The target is a bacterial CHY-type domain-containing protein.

Target sequence: MRVLGNVIDQETRCTHYHTVLDVIAIKFACCGEYYPCYKCHDEKADHPIQKWTKEMFDVQAILCGVCKTELTIHQYMNSNHCPSCKAKFNDGCIDHYPIYFDMD

Starting minibinder sequence: GFSKEEKKLIKKAKKFMKKYGKKMKKLVKKYKKLKKNGASPEELQEAYEKGMKKMRKEYRKFWKKVKKLIKKYGDPKLKEYFRERYNQ

Predicted starting complex, target first:
């Protein structure tokens, strides 16, 4: 599974977000590529972010960097841990949801 | 204001995003129909990714060209316009 951006370890932490709980990468709707965060996408991509629409929240677009299981957006938004390996996610990322996902 | 060439680029971006939005609505409609008809999560994922393949290619190609032209023109007002409107 390829993850683009300024990745710093094997669990998809990046130069912008690298606490022990920052183990998620997001597939961007605009390009279909995984990046650890929107800042990585802004720095590396040649195009602006296109949000996922609500109709697409059952598409797999979240990568657990610990076990490499892909999650749907719905699964990610409704849990604070990986359903497969139980790795805990950073609860603070909820503030960034409107950057990636159309919340209307 | 903007030069003639800059105004053309602004207009092209608006037109592109309208066309892209219409294509996206059609893809979402097809996806919803498949879901209503009982397609599996795997079938839905595959259909979405197939439908998006060409659209993503066009999206990246267009915005890559826009980024190059903004840099070529060197107009801070144009750069700010695209940054504010599109985060480009």
């Amino acid at each position: 599974m390829r993850v683009l951006g300024n990745v710093i370890d094997q669990e998809t932490r990046c130069t912008h977000y690298h606490t022990v709980l920052d183990v998620i990468a997001i597939k961007f709707a605009c390009c279909g590529e995984y990046y650890p965060c929107y800042k990585c996408h802004d720095e590396k991509a040649d195009h602006p972010i296109q949000k996922w629409t609500k109709e697409m929240f059952d598409v797999q677009a979240i990568l657990c960097g610990v076990c490499k299981t892909e999650l749907t957006i719905h699964q990610y938004m409704n849990s604070n841990h990986c359903p497969s390996c139980k790795a805990k996610f950073n609860d603070g990322c909820i503030d960034h949801y409107p950057i990636y996902f159309d919340m209307d | 204001g903007f030069s003639k060439e800059e105004k053309k680029l602004i207009k092209k971006a608006k037109k592109f995003m309208k066309k892209y939005g219409k294509k996206m609505k059609k893809l979402v409609k097809k996806y919803k129909k498949l879901k209503k008809n009982g397609a599996s999560p795997e079938e839905l994922q595959e259909a979405y990714e197939k439908g998006m393949k060409k659209m993503r290619k066009e999206y990246r190609k267009f915005w890559k060209k826009v980024k190059k032209l903004i840099k070529k023109y060197g107009d801070p007002k144009l750069k700010e316009y695209f940054r504010e409107r599109y985060n480009q």

All structures described here are computer models, and every binding outcome is predicted from them rather than measured.

Variant 1 takes the starting binder as its template and changes Met17 to Arg and Val28 to Leu, both in helix 1. It is predicted to bind worse. Binder Val28 rests against target Glu55 and Met56, whereas the longer Leu keeps only Met56. Binder Met17 grazes target Gln50, and Arg finds no lasting partner. A new hydrogen bond from binder Tyr20 to target Gln50 and a salt bridge from binder Lys32 to target Glu55 apparently fail to compensate, and neither mutation is kept.

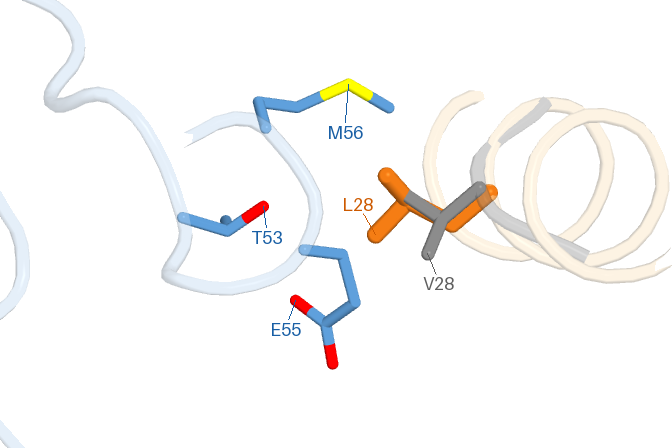
Binder Val28 to Leu beside target Thr53, Glu55 and Met56, with the old side chain in gray, the new one in orange and target residues in blue. Throughout, dashed lines are the polar contacts of just the one model drawn; the text follows the consensus of the predictions, so the two can differ.

Variant 2, Arg56 to Glu with Arg60 to Tyr in binder helix 2, is strongly disfavored by the calculation. In the template, Arg56 hydrogen-bonds to the backbone of target Ala29 and lies along target Cys30, Cys31 and Gly32, while binder Arg60 leans on target His47. The variant cannot be placed reliably on the target. Glu may be a poor partner for this loop because its carboxylate cannot donate a hydrogen bond, though either mutation could be responsible.

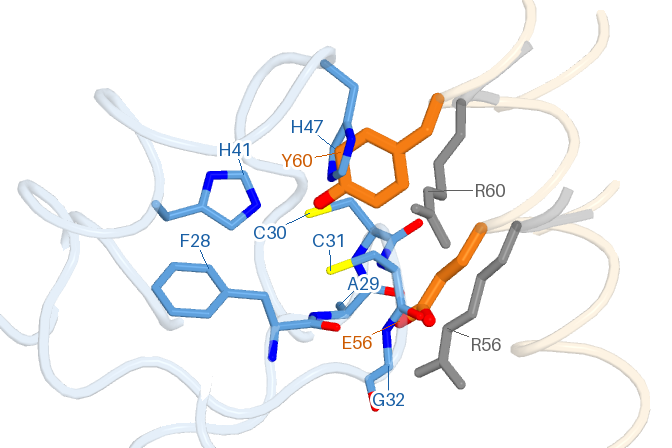
Binder Arg56 to Glu and Arg60 to Tyr, overlaid on the template's pose near target Ala29 through Gly32 and His47.

Variant 3 changes binder Arg56 to Val and Tyr59 to Glu, and it underperforms badly in silico. Tyr59, also in helix 2, touches target Cys30, His47, Pro48 and Gln50 and hydrogen-bonds to the Pro48 backbone, linking two loop segments of the target. Glu lacks that broad ring, and Val has no polar group to offer target Ala29. Together these losses could explain why no dependable binding mode emerges.

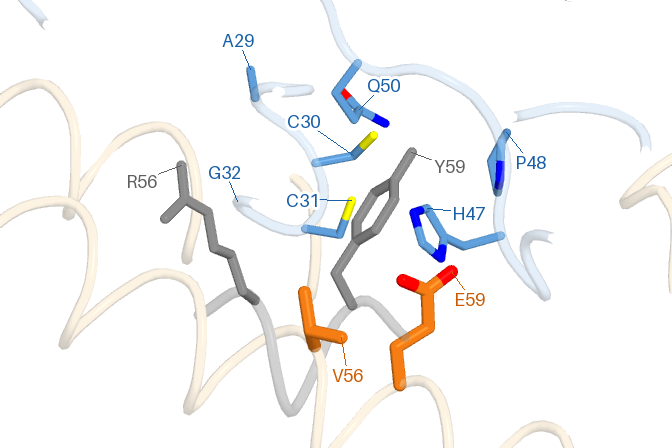
Binder Arg56 to Val and Tyr59 to Glu with target Ala29 through Gly32, His47, Pro48 and Gln50.

In variant 4, binder Glu49 to Trp and Gln88 to Val are expected to reduce affinity sharply. Glu49 in helix 2 forms a salt bridge with target Lys27, while Gln88 at the binder's tail only brushes target Asp46, His47 and Pro48. The modeled complex is too uncertain to show new contacts. Replacing a paired charge with a bulky neutral ring is a plausible cause, but its effect is not isolated.

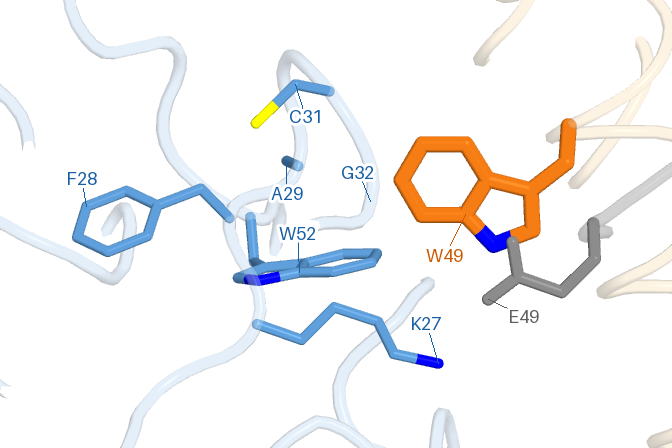
Binder Glu49 to Trp near target Lys27, Phe28, Ala29 and Trp52.

Variant 5 pairs Arg56 to Leu with Lys64 to Ile in binder helix 2 and is predicted to destabilize the complex severely. The template's Lys64 sits against target Asp46, and their backbones share a hydrogen bond. Ile could in principle keep that bond, but it puts a hydrocarbon beside an acidic residue. Leu cannot reproduce the side-chain hydrogen bond to target Ala29. The variant has no trustworthy placement, so lost polarity is only a likely explanation.

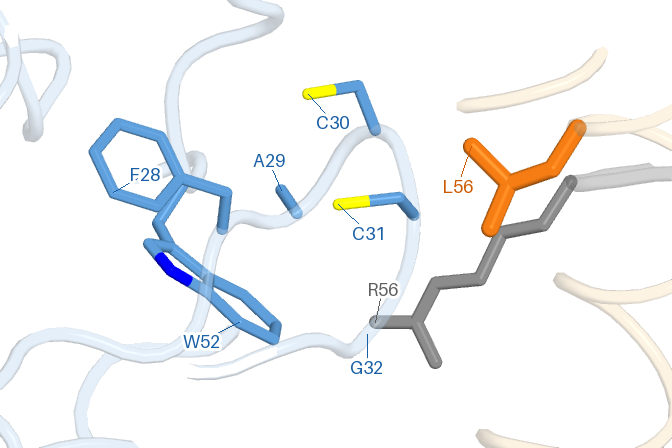
Binder Arg56 to Leu beside target Phe28 through Gly32 and Trp52.

Variant 6 carries Trp63 to Val in binder helix 2 and Tyr86 to Leu in helix 3. It is predicted to bind far worse. Trp63 covers target His47 and Pro48, whereas binder Tyr86 scarcely reaches that proline. Flat aromatic faces generally pack well against histidine and proline rings, and Val probably offers too little surface. The model leaves the variant's position unresolved, and the two effects cannot be separated.

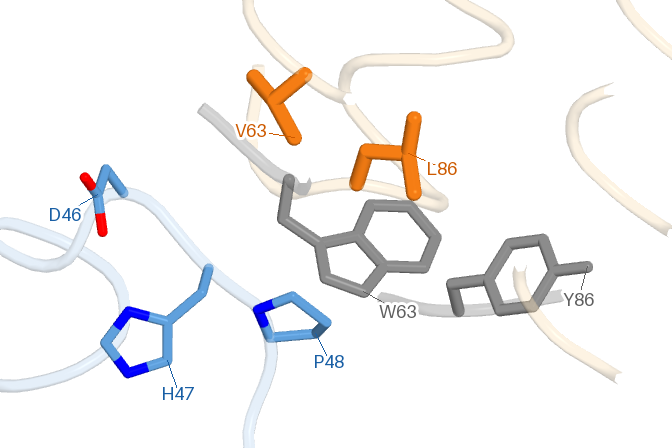
Binder Trp63 to Val and Tyr86 to Leu with target Asp46, His47 and Pro48.

Variant 7, binder Tyr31 to His with Glu49 to Gln, is heavily disfavored by the calculation. From helix 1, Tyr31 lies across target Met56 and Val59. His retains Met56 and adds a hydrogen bond to target Asp58, but gives up Val59. Meanwhile, the salt bridge to target Lys27 fades to a glancing contact with neutral binder Gln49. The new hydrogen bond seems a poor trade for hydrophobic coverage and a charge pair.

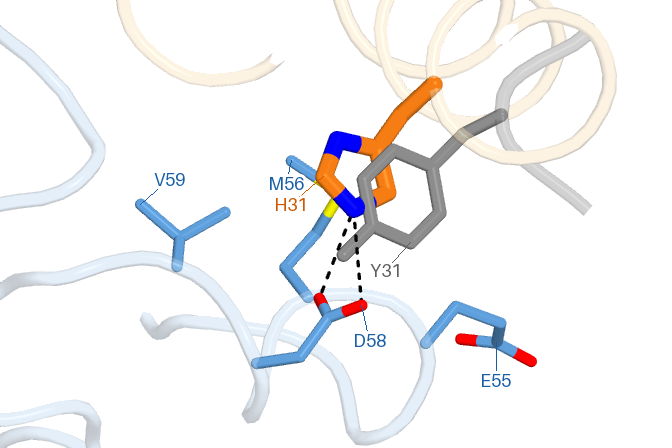
Binder Tyr31 to His beside target Glu55, Met56, Asp58 and Val59.

Variant 8 changes Arg60 to Lys and Lys67 to Arg in binder helix 2, leaving predicted binding about the same. Lys60 preserves the contact with target His47. Binder Lys67 hardly reaches target Ala45, while Arg hydrogen-bonds to its backbone and meets target Asp46. Binder Gln88 also settles against target His47. The added contacts bring no clear benefit, and the starting design remains the template.

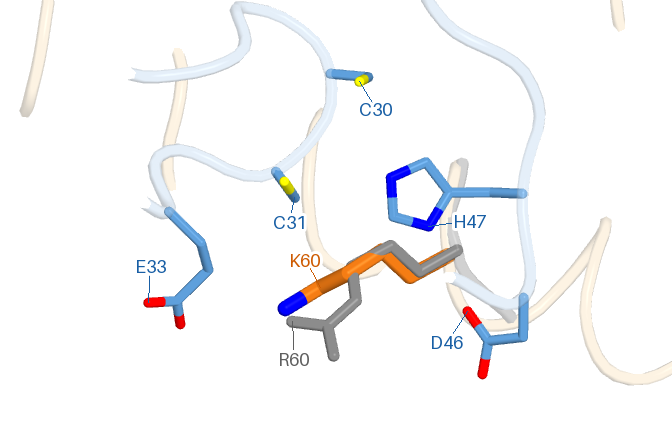
Binder Arg60 to Lys among target Cys30, Cys31, Glu33, Asp46 and His47.

With Gln45 to Phe and Lys64 to Asn in binder helix 2, variant 9 is expected to lose much of the template's affinity. Gln45 touches target Val59 and Gln60 and hydrogen-bonds to the latter's backbone, which a Phe side chain cannot do. Asn shortens and neutralizes the side chain beside target Asp46. No credible docked arrangement results, perhaps because both ends of the helix's contact strip are disturbed together.

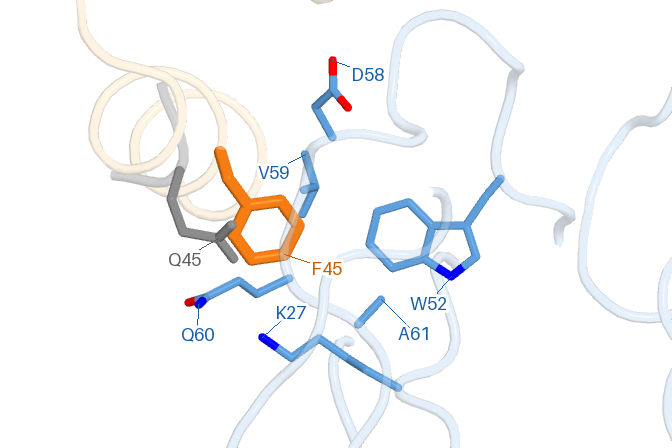
Binder Gln45 to Phe, superimposed on the template's pose near target Lys27, Val59 and Gln60.

Variant 10 combines binder Tyr31 to Leu with Arg60 to Lys and underperforms by a wide margin in silico. Leu loses the tyrosine's hold on target Met56 and Val59, and the binder shifts. Its Lys60 leaves target His47 for a salt bridge with Asp46, and its Val28 slides from target Glu55 and Met56 to Thr53. Binder Met24 replaces Tyr20 against target Gln50, and binder Lys35 hydrogen-bonds to the backbone of target Glu55. Since Lys60 is tolerated in variant 8, suspicion falls on Leu31, although neither mutation is tested alone.

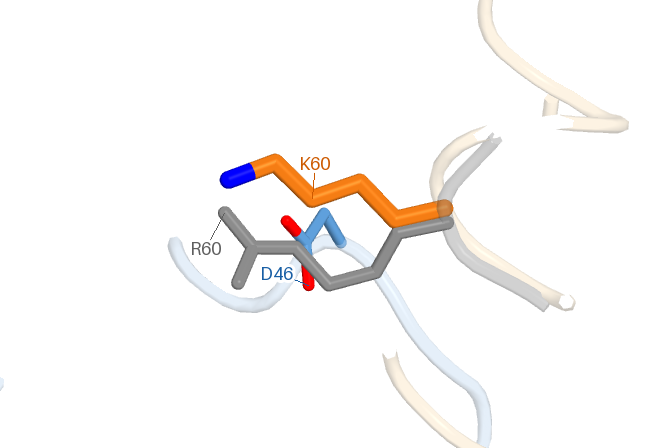
Binder Arg60 to Lys beside target Asp46, with the template laid onto the variant's pose.

Variant 11, binder Arg60 to Tyr with Lys67 to His, is predicted to bind much worse. The template's Arg60 contacts target His47, while its Lys67 only skims target Ala45. The new side chains cannot be assigned partners because the binding mode is uncertain. Tyr60 also appears in variant 2, which suggests, without proving, that a rigid ring suits this position less than a flexible basic chain.

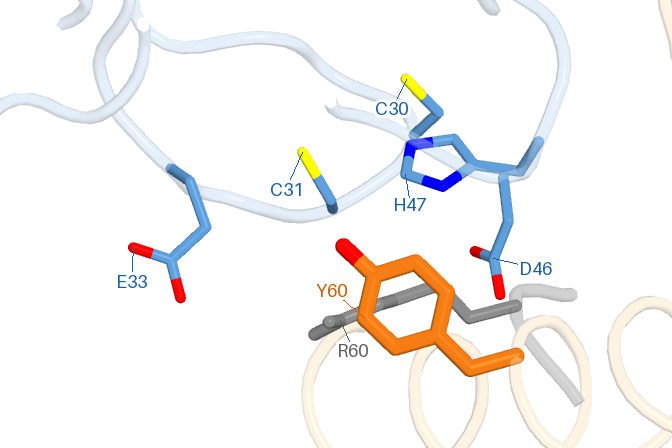
Binder Arg60 to Tyr with target Cys30, Cys31, Glu33, Asp46 and His47.

In variant 12, binder Met17 to Arg and Gln45 to Arg are predicted to destabilize the complex greatly. Arg17 again loses the faint contact with target Gln50. Binder Arg45 merely grazes target Gln60, giving up the backbone hydrogen bond and the packing against target Val59. Arg can donate hydrogen bonds, so the size and geometry of Gln may matter as well as its polarity. Arg17 may share the blame.

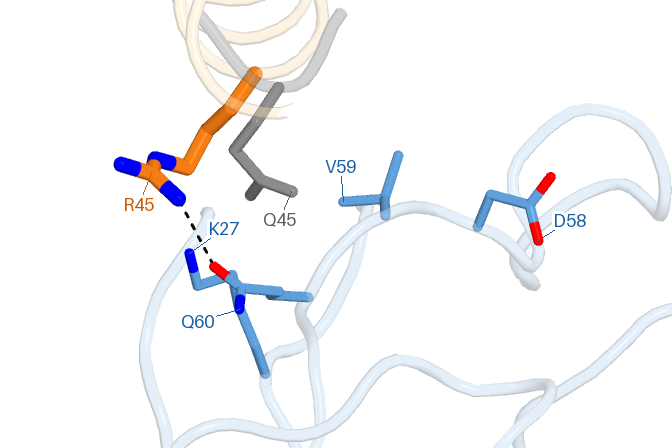
Binder Gln45 to Arg near target Lys27, Asp58, Val59 and Gln60.

Variant 13 changes binder Lys25 to Arg and Arg56 to Gln, and it is predicted to bind better. Position 25 in helix 1 has no persistent target contact in either form. Gln56 keeps the hydrogen bond to the target's Ala29 backbone and the packing against its Cys30 and Cys31, releasing only Gly32. Set beside the Glu, Val and Leu variants, this suggests that binder position 56 needs a hydrogen-bond donor but can do without a positive charge. The contacts do not explain the gain itself. Both mutations enter the template.

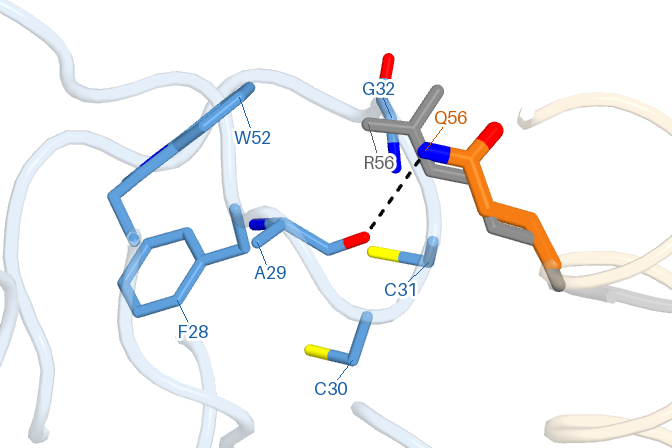
Binder Arg56 to Gln beside target Phe28 through Gly32 and Trp52.

Variant 14 adds binder Val28 to Tyr and Trp63 to His, and the calculation strongly disfavors it relative to the new template. Tyr may be too large for the spot Val occupies against target Glu55 and Met56, while His offers a smaller ring than Trp to target His47 and Pro48. Both readings agree with variants 1 and 6, but there is no reliable model of this complex to check them against.

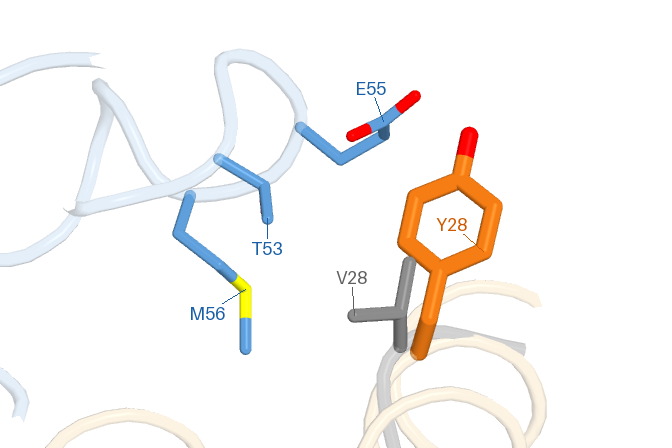
Binder Val28 to Tyr, overlaid on the template's pose near target Thr53, Glu55 and Met56.

Variant 15, Tyr48 to Ala with Lys54 to Pro in binder helix 2, outperforms the template in silico. Tyr48 lies against target Trp52, Met56 and Val59, whereas Ala only brushes the latter two. Binder Met52, a helical turn away, now nestles against target Ala29, Trp52 and Met56, so removing the ring may let the flexible methionine fill this hydrophobic patch. Binder position 54 makes no stable target contact before or after. Proline usually strains a helix, and its contribution here is unclear. Both mutations are carried forward.

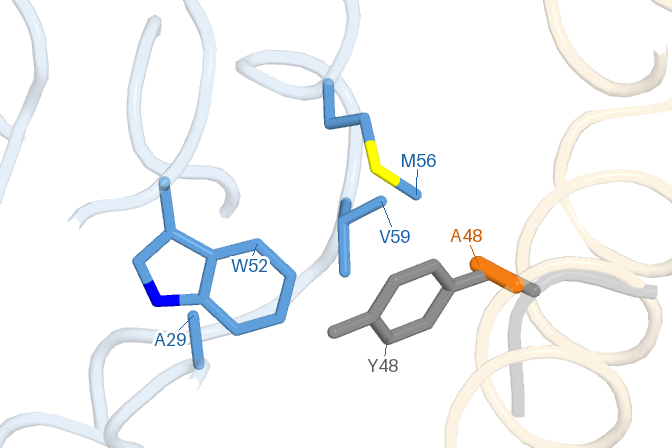
Binder Tyr48 to Ala with target Ala29, Trp52, Met56 and Val59.

Variant 16 changes binder Tyr31 to Thr and Tyr86 to Ile, which is expected to reduce affinity. Thr barely reaches target Met56 and loses Val59, and the template's salt bridge between binder Arg60 and target Glu33 disappears. Binder Ile86 sits more firmly on target Pro48 than Tyr does, apparently without making up the difference. As with His and Leu, a smaller residue at binder position 31 covers less of the hydrophobic patch. The template is retained.

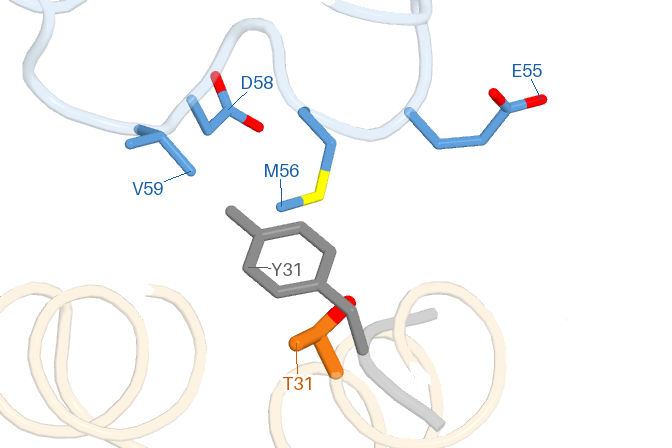
Binder Tyr31 to Thr beside target Glu55, Met56, Asp58 and Val59.

The best design overall is variant 15, which is predicted to bind far better than the starting binder. It carries Lys25 to Arg, Tyr48 to Ala, Lys54 to Pro and Arg56 to Gln.

Final sequence: GFSKEEKKLIKKAKKFMKKYGKKMRKLVKKYKKLKKNGASPEELQEAAEKGMKPMQKEYRKFWKKVKKLIKKYGDPKLKEYFRERYNQ

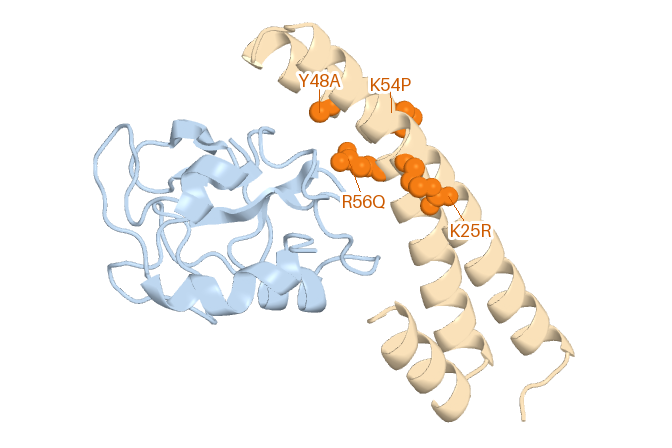
The final complex, with the target in pale blue, the binder in pale orange and side chains that differ from the start as orange spheres.

The predictions favor a binder that presents two helices to a target surface made mostly of loops, although the paired mutations leave each position's preference an inference. Around target Trp52, Met56 and Val59, they favor fitted hydrophobic packing from the binder: a compact Val at 28, a large aromatic at 31, and Met at 52 with a small neighbor at 48. Over target His47 and Pro48, they favor the broad rings of binder Tyr59 and Trp63.

The favored polar contacts often reach the target's backbone, with binder Gln45 bonding to target Gln60, binder Gln56 to target Ala29, and the main chain of binder Lys64 to target Asp46. Complementary charges complete the modeled interface: binder Glu49 with target Lys27, binder Lys35 with target Asp58, and binder Arg60 with target Glu33. The calculations disfavor designs that shrink the binder's aromatics at 31, 59 or 63, enlarge Val28, replace Gln45 or Lys64, remove the acid at 49 or the hydrogen-bond donor at 56, or put Tyr in place of a flexible basic residue at 60.